# Antibody Fv design against a Cytophagales thioredoxin domain

The target was a thioredoxin domain-containing protein from Cytophagales, and the sequence used may be just one domain of it.

Target sequence: MQNRVLYFTSPGCSVCKVLKPKVKSLVEARYPNLEWREINIAEEREIAAQYSVFTVPVLIIELEGKEYVRLIRAFSLDEVQEKTDRIYSLLFEN

The binder was an antibody Fv, with heavy and light variable domains totalling 226 residues.

Starting design: VH: QVQLVESGGGLVKPGGSLRLSCAASGFNFSKSNMTWIRQAPGQGLEWVSYITYNGNKKYYADSVKGRFTISRDNAKNSLFLQMNSLRVEDTAVYYCARVKYRGWLLVWGQGTTVTVSS VL: DIQMTQSPSSLSASVGDRVTITCRASQSIYKYLNWYQQKPGKAPKLLIYAASKLQSGVPSRFSGSGSGTDFTLTISSLQPEDFATYYCQQNDNPSQMTFGQGTRLEIK

Folding the sequences together gives this model.
Amino acid sequence: MQNRVLYFTSPGCSVCKVLKPKVKSLVEARYPNLEWREINIAEEREIAAQYSVFTVPVLIIELEGKEYVRLIRAFSLDEVQEKTDRIYSLLFEN
Amino acid sequence: QVQLVESGGGLVKPGGSLRLSCAASGFNFSKSNMTWIRQAPGQGLEWVSYITYNGNKKYYADSVKGRFTISRDNAKNSLFLQMNSLRVEDTAVYYCARVKYRGWLLVWGQGTTVTVSS
Amino acid sequence: DIQMTQSPSSLSASVGDRVTITCRASQSIYKYLNWYQQKPGKAPKLLIYAASKLQSGVPSRFSGSGSGTDFTLTISSLQPEDFATYYCQQNDNPSQMTFGQGTRLEIK
Repeated sequence: MQNRVLYFTSPGCSVCKVLKPKVKSLVEARYPNLEWREINIAEEREIAAQYSVFTVPVLIIELEGKEYVRLIRAFSLDEVQEKTDRIYSLLFEN
Repeated sequence: QVQLVESGGGLVKPGGSLRLSCAASGFNFSKSNMTWIRQAPGQGLEWVSYITYNGNKKYYADSVKGRFTISRDNAKNSLFLQMNSLRVEDTAVYYCARVKYRGWLLVWGQGTTVTVSS
Repeated sequence: DIQMTQSPSSLSASVGDRVTITCRASQSIYKYLNWYQQKPGKAPKLLIYAASKLQSGVPSRFSGSGSGTDFTLTISSLQPEDFATYYCQQNDNPSQMTFGQGTRLEIK
């Protein structure tokens, strides 16, 4: 079972390119128990289909193999932080 | 009762090696991030190294990077610090500590003393 | 790298005094700031977490305040057992945590 942040992107997504370094930096700095995985939906089509991801950017947070957060296209760093703080404390503070 | 017990400290010459151990009990070690903190004689607290609960991520202070290796054995509730190429400035009391997930250090061991001297 | 600067470095006070120790971060750390007490020959002990939350078993004369870059530890009425060294520690980046240099509180 893995605890991870899945970031779905594609080569033609300019929003993804701007957002990625900001979100990745936030996750790596404040949530060390979450593994970062970037998924290019043009290259990893089976994984994108498995998660039902058909547009980008998408950020998914899995804890112990279960999806808890799905943010699609228009999301902010504040929203990522707020949602991640909530679920992270549920699993790791007990 | 929650407890951390360090061992493996001692006197060693510069360039030598030591392996510190930290035995944990009374909490779920395999779900806890762990850290080593040191304190030189008469000085403040200095962070040394950090390891995630599953051992997948390891972090080091610049002063020890390349010389120290943190590891853990979750089956044995044990944390380790392998210290190579020791220097006089590594002389300190070494504490292991349980990191609560938001990063405060709730439980500390009593420390083990490392002295690096010729 | 987030640097933590404590003030003062040392402080003399009498039993019953109100004592204030400050900690400044080199960048905003929101409320990810913890305070520890250390007595000679002993491991540090957590007093305050998340800037202002009192750890279980810590006397209510201890309080913490602040957010962003400026933080304060206050002891409202100093007791004989409070003579110790106090450290702040940031956990905005928990895998690269840093401590202030410490504040030694001595009996006058």

Residues are numbered sequentially along each chain, not by an antibody scheme. Binder residues are labelled heavy or light.

The site on the target joined two stretches. One ran from a helix ending at Arg30 into the loop of Pro32, Asn33 and Leu34. The other ran from the helix carrying Gln81 and Tyr88 into the tail of Phe92, Glu93 and Asn94. Target Asn3, Glu35 and Glu64 lay nearby.

None of these antibodies was made or assayed, so every structure and binding effect here is a prediction. Each variant was built on the running best and compared with it.

## Light N93S

Light N93S, in CDR-L3, ranked about level with the starting design, which remained the running best. Light Asn93 had rested against target Ala29, and the shorter serine only grazed it. That small contact seemed to contribute little.

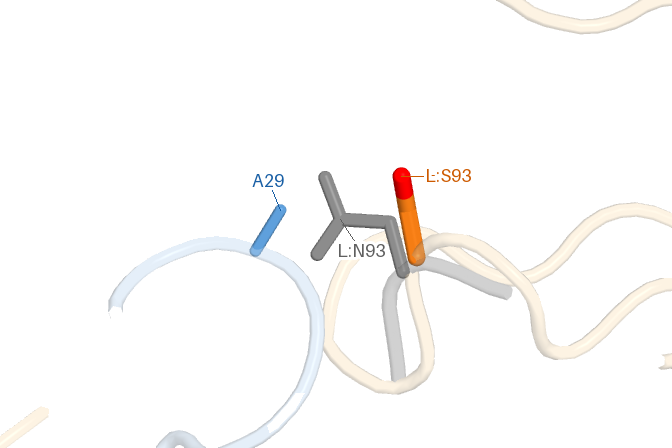
Light N93S beside target Ala29, with the old side chain gray, the new one orange and target residues blue. In every panel, a dashed line is a polar contact in that particular model; the text goes by what most predictions agree on, which may be fewer bonds.

## Heavy T52I

The predicted effect of heavy T52I, in CDR-H2, was positive, and the variant became the running best. Heavy Thr52 had packed against target Pro32, while isoleucine reached both Pro32 and Asn33. Elsewhere, heavy Tyr101 gained contact with target Asp85, and light Tyr32 with target Gln81.

Isoleucine keeps threonine's branched shape but is larger and entirely nonpolar, which probably made it a better partner for the proline ring.

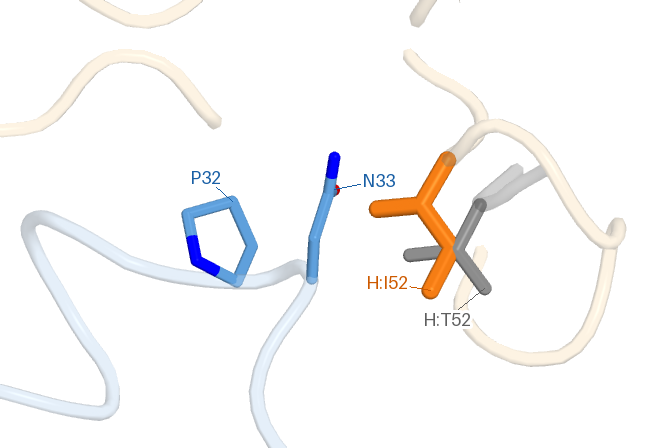
Heavy T52I with target Pro32 and Asn33.

## Light D92W

Light D92W, in CDR-L3, came out ahead in the prediction and was carried forward. Light Asp92 had formed a salt bridge with target Arg30 and also hydrogen-bonded to it through its own backbone. Tryptophan kept the backbone bond and replaced the charge pair with packing against the arginine. The backbone of light Asn91 gained a bond to Arg30 too, while the added contacts that had come with T52I were lost.

An exposed salt bridge competes with water and is often worth little. A broad indole ring covering the long arginine side chain may have offered more.

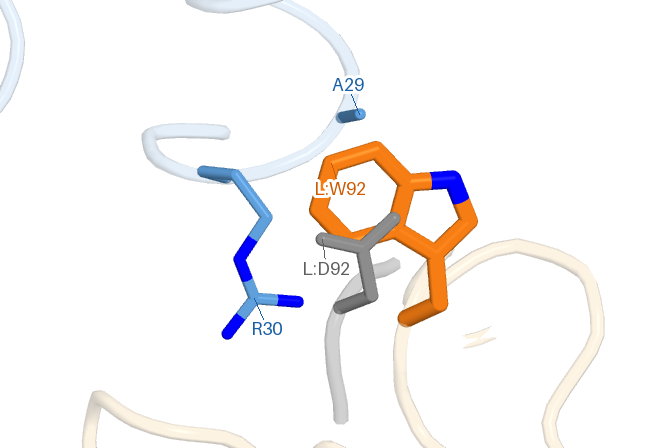
Light D92W with target Ala29 and Arg30.

## Heavy Y53R, heavy R98S and light Y32I

Heavy Y53R, heavy R98S and light Y32I together ranked far lower and were discarded. In the running best, heavy Tyr53 of CDR-H2 hydrogen-bonded to target Asn3 and packed against target Asn33 and Phe92. Heavy Arg98 of CDR-H3 bonded to the backbone of target Asn94, and light Tyr32 of CDR-L1 lay against target Arg30.

The variant could not be placed reliably on the target. With several parts of the interface altered at once, no single mutation could be blamed.

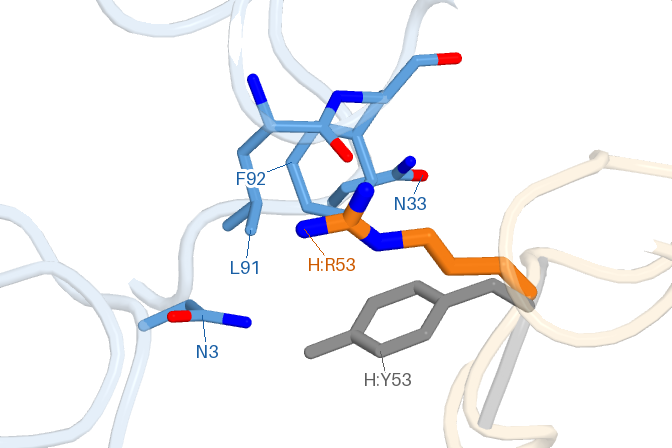
Heavy Y53R, laid onto the earlier design's pose, with target Asn3, Asn33, Leu91 and Phe92.

## Light N91A

Light N91A, in CDR-L3, made little predicted difference and was not kept. Alanine hydrogen-bonded to target Arg30 just as light Asn91 had. The bond came from the antibody's main chain, so it did not need the asparagine side chain.

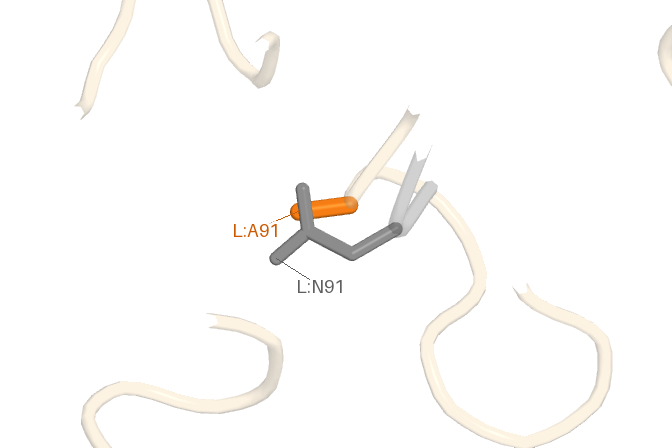
Light N91A, with no target residue close enough to be drawn.

## Heavy K57F

Heavy K57F, in CDR-H2, came out far behind in the prediction, leaving the running best unchanged. Heavy Lys57 had hydrogen-bonded to the backbone of target Pro32 and Leu34. With phenylalanine, no dependable binding arrangement emerged.

Exposed backbone carbonyls suit a lysine amine on a long, flexible arm. Phenylalanine cannot donate such bonds, and its rigid ring may also have fitted poorly against this loop.

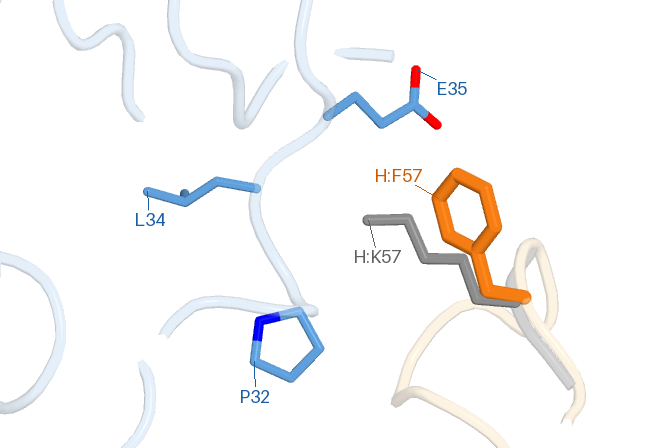
Heavy K57F, laid onto the earlier design's pose, with target Pro32, Leu34 and Glu35.

## Heavy I52Y, light W92L and light P94V

For heavy I52Y with light W92L and light P94V, the predicted effect was strongly negative, and all were dropped. Heavy Ile52 and light Pro94, in CDR-L3, had both packed against target Pro32, while light Trp92 covered target Arg30. The variant's position on the target was uncertain.

Tyrosine might have crowded Pro32, leucine offered less surface than tryptophan, and valine might have loosened CDR-L3. The combination could not separate these possibilities.

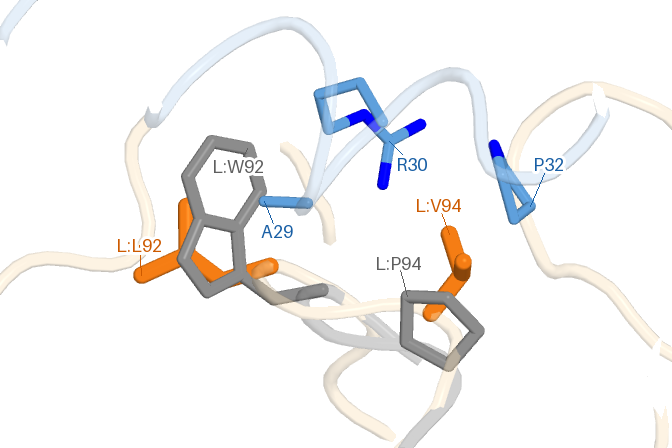
Light P94V and light W92L with target Ala29, Arg30 and Pro32.

## Light N93D

Light N93D ranked much the same as the running best and was set aside. Light Asn93 only brushed target Ala29 and Arg30, and aspartate made no lasting contact. A negative charge near the arginine thus produced no steady salt bridge. As with serine, the position appeared tolerant.

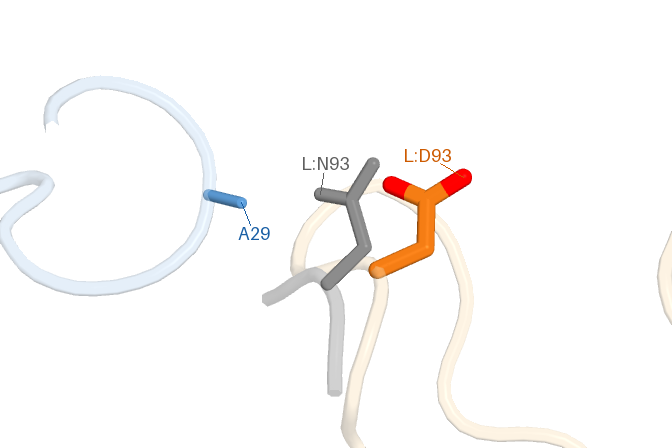
Light N93D with target Ala29.

## Heavy Y53W

Heavy Y53W ranked far lower and was not adopted. Heavy Tyr53 had bonded to target Asn3 while packing against target Asn33 and Phe92, but the tryptophan variant had no trustworthy placement.

Being aromatic was apparently not enough. Tryptophan is wider and lacks the hydroxyl at the ring's tip, so it may have both crowded the site and missed Asn3.

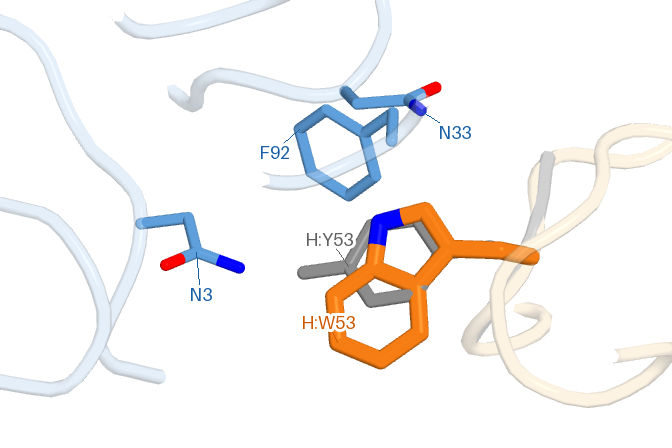
Heavy Y53W, laid onto the earlier design's pose, with target Asn3, Asn33 and Phe92.

## Heavy Y53I

With heavy Y53I the predicted effect was negative, so tyrosine stayed. Isoleucine preserved the packing against target Asn33 and Phe92 but could not bond to target Asn3. Heavy Lys31 also lost its salt bridge with target Glu64. New contacts from heavy Ile52 to target Asn33 and from heavy Arg102 to target Asp85 did not compensate.

Taken with the tryptophan result, this suggested that tyrosine supplied both a suitable shape and a well-placed polar tip.

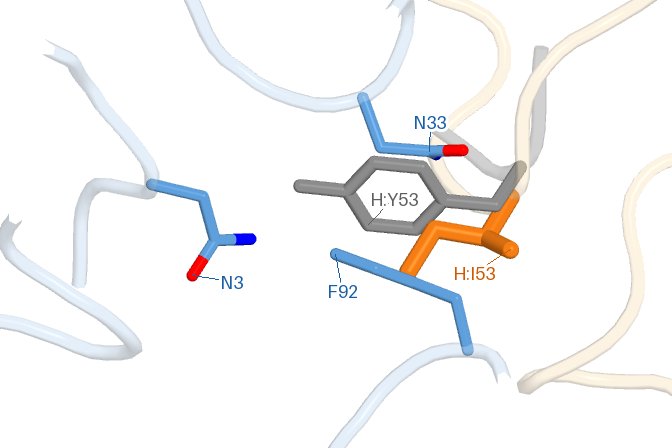
Heavy Y53I with target Asn3, Asn33 and Phe92.

## Light N91Y

Light N91Y ranked higher and took over as the running best. Tyrosine made the same main-chain hydrogen bond to target Arg30 as asparagine and alanine had, and nothing new appeared elsewhere. The contacts did not explain the gain.

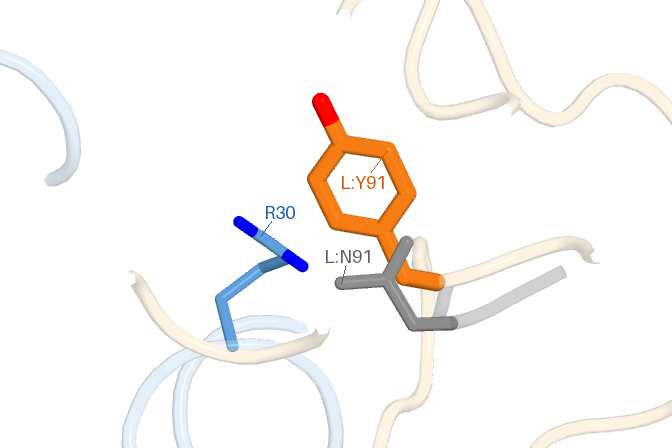
Light N91Y with target Arg30.

## Heavy W104P

The prediction for heavy W104P, in CDR-H3, was roughly neutral, and the running best stood. Neither tryptophan nor proline touched the target consistently, yet neighbouring contacts shifted. Heavy Tyr101 gained packing against target Tyr88, while heavy Arg102 lost its bond to the backbone of target Arg30 and its salt bridge with target Glu93. Proline may have reshaped the loop, with gains and losses about cancelling.

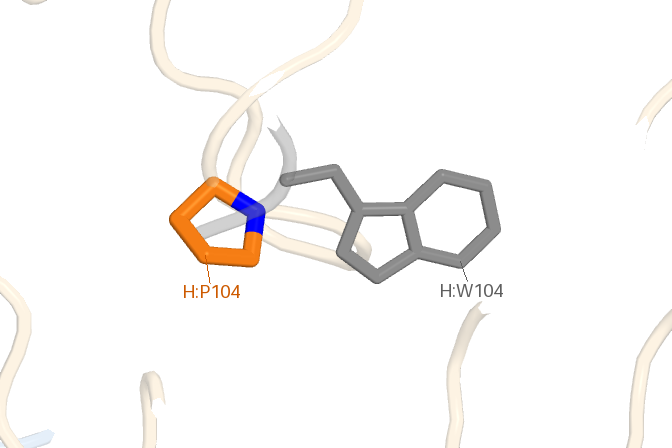
Heavy W104P, with no target residue close enough to be drawn.

## Heavy K100G, heavy W104P and light Y91N

Combining heavy K100G, heavy W104P and light Y91N put the variant ahead in the prediction, and it became the running best. The mutated residues changed little directly. Heavy Lys100, in CDR-H3, had skimmed target Glu93, and glycine skimmed Glu93 and Asn94. Heavy Pro104 made no stable contact, and the restored light Asn91 kept the main-chain bond to target Arg30.

The larger changes were next door. Heavy Tyr101 gained packing against target Tyr88, Ser89 and Phe92. Heavy Arg102 gave up packing against target Arg30 and a bond to its backbone, but also escaped the closeness of their like charges. Glycine permits unusual backbone angles and proline restricts them, so CDR-H3 may have settled into a better-fitting shape. This variant alone could not assign the credit.

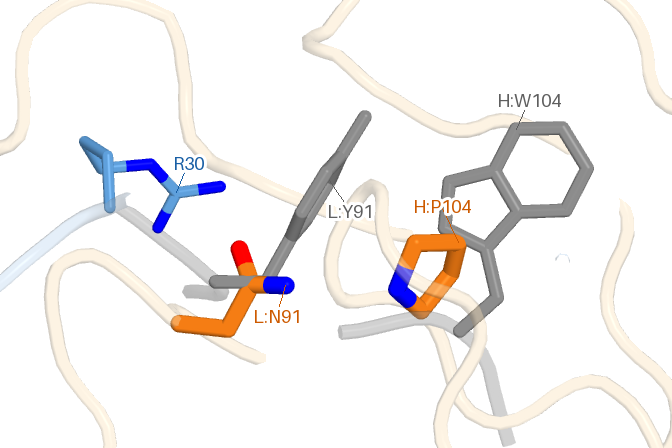
Light Y91N and heavy W104P with target Arg30.

## Heavy N33L

Heavy N33L, in CDR-H1, fell far behind in the prediction and was rejected. Heavy Asn33 had hydrogen-bonded to target Asn33, and with leucine the complex could not be modelled with confidence. Leucine is similar in size but has no polar group, so it probably left the target's amide without a partner.

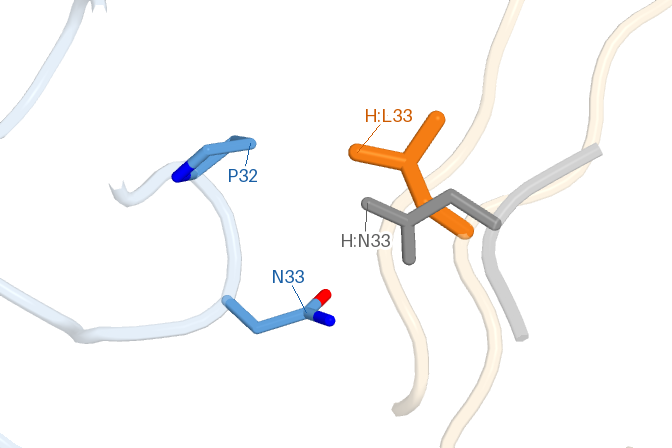
Heavy N33L with target Pro32 and Asn33.

## Heavy R102N, heavy L106T and light Y32G

Heavy R102N and heavy L106T, both in CDR-H3, ranked lower in combination with light Y32G, and none was kept. Heavy Arg102 had bonded to target Arg30 through its own backbone, whereas asparagine hardly reached it. Heavy Leu106 had packed against target Asn94, and threonine lost that contact. Light Tyr32 had lain against target Arg30 and bonded to target Gln81, and glycine did neither. Light Asn93 also lost its packing against target Ala29.

Every replacement was smaller, so a thinner interface was the likely cause, though each mutation's share was unknown.

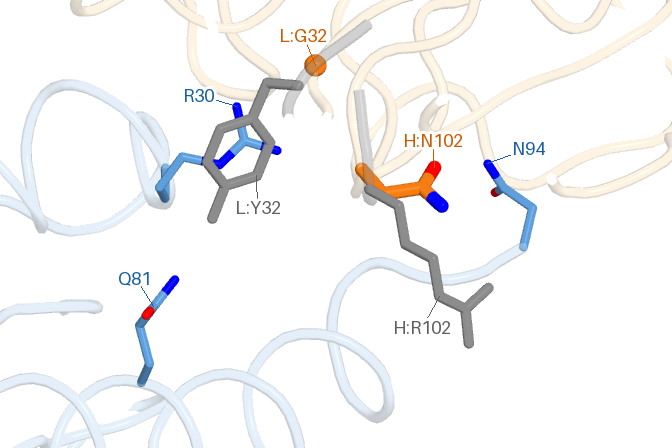
Heavy R102N and light Y32G with target Arg30, Gln81 and Asn94.

## Heavy S32D

Heavy S32D, in CDR-H1, had a strongly negative predicted effect and was discarded. Heavy Ser32 had only just touched target Glu93, yet the aspartate variant found no reliable binding position. A larger, negative side chain beside the glutamate could have caused repulsion or crowding. A residue with little contact of its own can still be hard to replace.

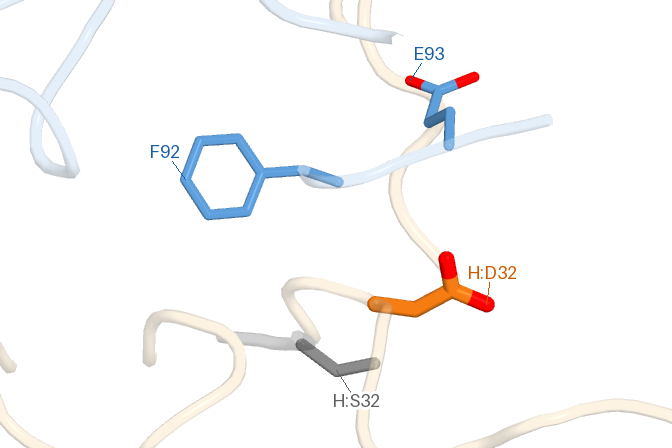
Heavy S32D with target Phe92 and Glu93.

## Heavy G100K

Restoring lysine with heavy G100K ranked lower, so glycine was retained. Heavy Gly100 had lightly touched target Glu93 and Asn94, while lysine held no consistent contact despite the acidic residue nearby. Heavy Tyr101 lost its packing against target Phe92, and heavy Arg102 again sat close to the like charge of target Arg30.

This reversal isolated glycine as a contributor in this background, probably through the positioning of its neighbours.

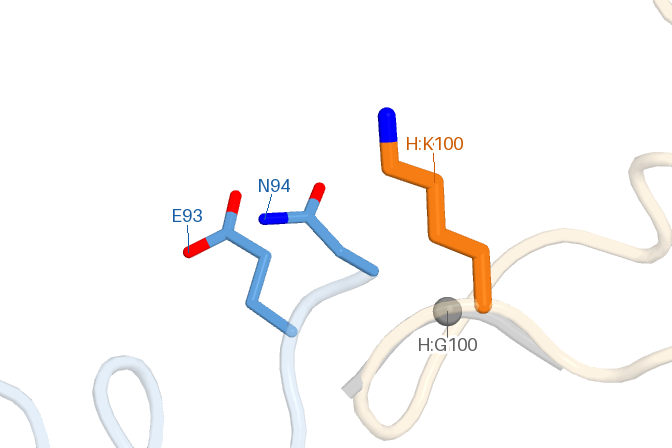
Heavy G100K with target Glu93 and Asn94.

## The final design

The overall best carried heavy T52I, heavy K100G, heavy W104P and light D92W, with light position 91 back at asparagine. It ranked far higher than the starting design, and its interface was predicted with confidence.

Final design: VH: QVQLVESGGGLVKPGGSLRLSCAASGFNFSKSNMTWIRQAPGQGLEWVSYIIYNGNKKYYADSVKGRFTISRDNAKNSLFLQMNSLRVEDTAVYYCARVGYRGPLLVWGQGTTVTVSS VL: DIQMTQSPSSLSASVGDRVTITCRASQSIYKYLNWYQQKPGKAPKLLIYAASKLQSGVPSRFSGSGSGTDFTLTISSLQPEDFATYYCQQNWNPSQMTFGQGTRLEIK

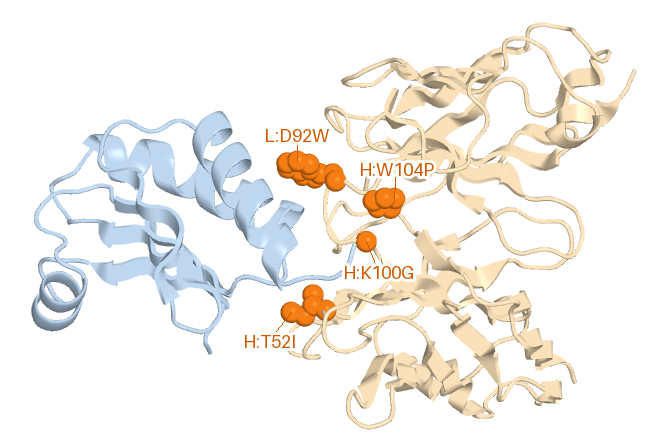
The whole final complex, with the target pale blue, the binder pale orange and side chains that differ from the start as orange spheres.

## What this target wants from a binder

Around target Arg30, the predictions favored aromatic cover, with tryptophan preferred to a salt-bridging aspartate at light 92. Light Tyr32 added packing, and the backbones of light 91, light 92 and heavy 102 supplied hydrogen bonds. Light 93 tolerated the small polar replacements tried.

At the target's Pro32 to Leu34 loop, they favored nonpolar packing on the proline, from heavy Ile52 alongside light Pro94, surrounded by specific polar partners. These were heavy Asn33 for target Asn33, heavy Lys57 for the loop backbone, and heavy Tyr53 reaching target Asn3 while resting on Phe92.

Along the target's last helix and tail, they favored glycine at heavy 100, which appeared to help heavy Tyr101 lie across the stretch from Tyr88 to Asn94. Heavy Arg98 and Leu106 met target Asn94, and heavy Lys31 paired with target Glu64, though none was tested alone. Heavy Pro104 had no demonstrated benefit by itself.

The predictions argued against nonpolar replacements for heavy Asn33 or Lys57, tryptophan or isoleucine at heavy 53, aspartate at heavy 32 beside target Glu93, and shrinking several contact residues at once.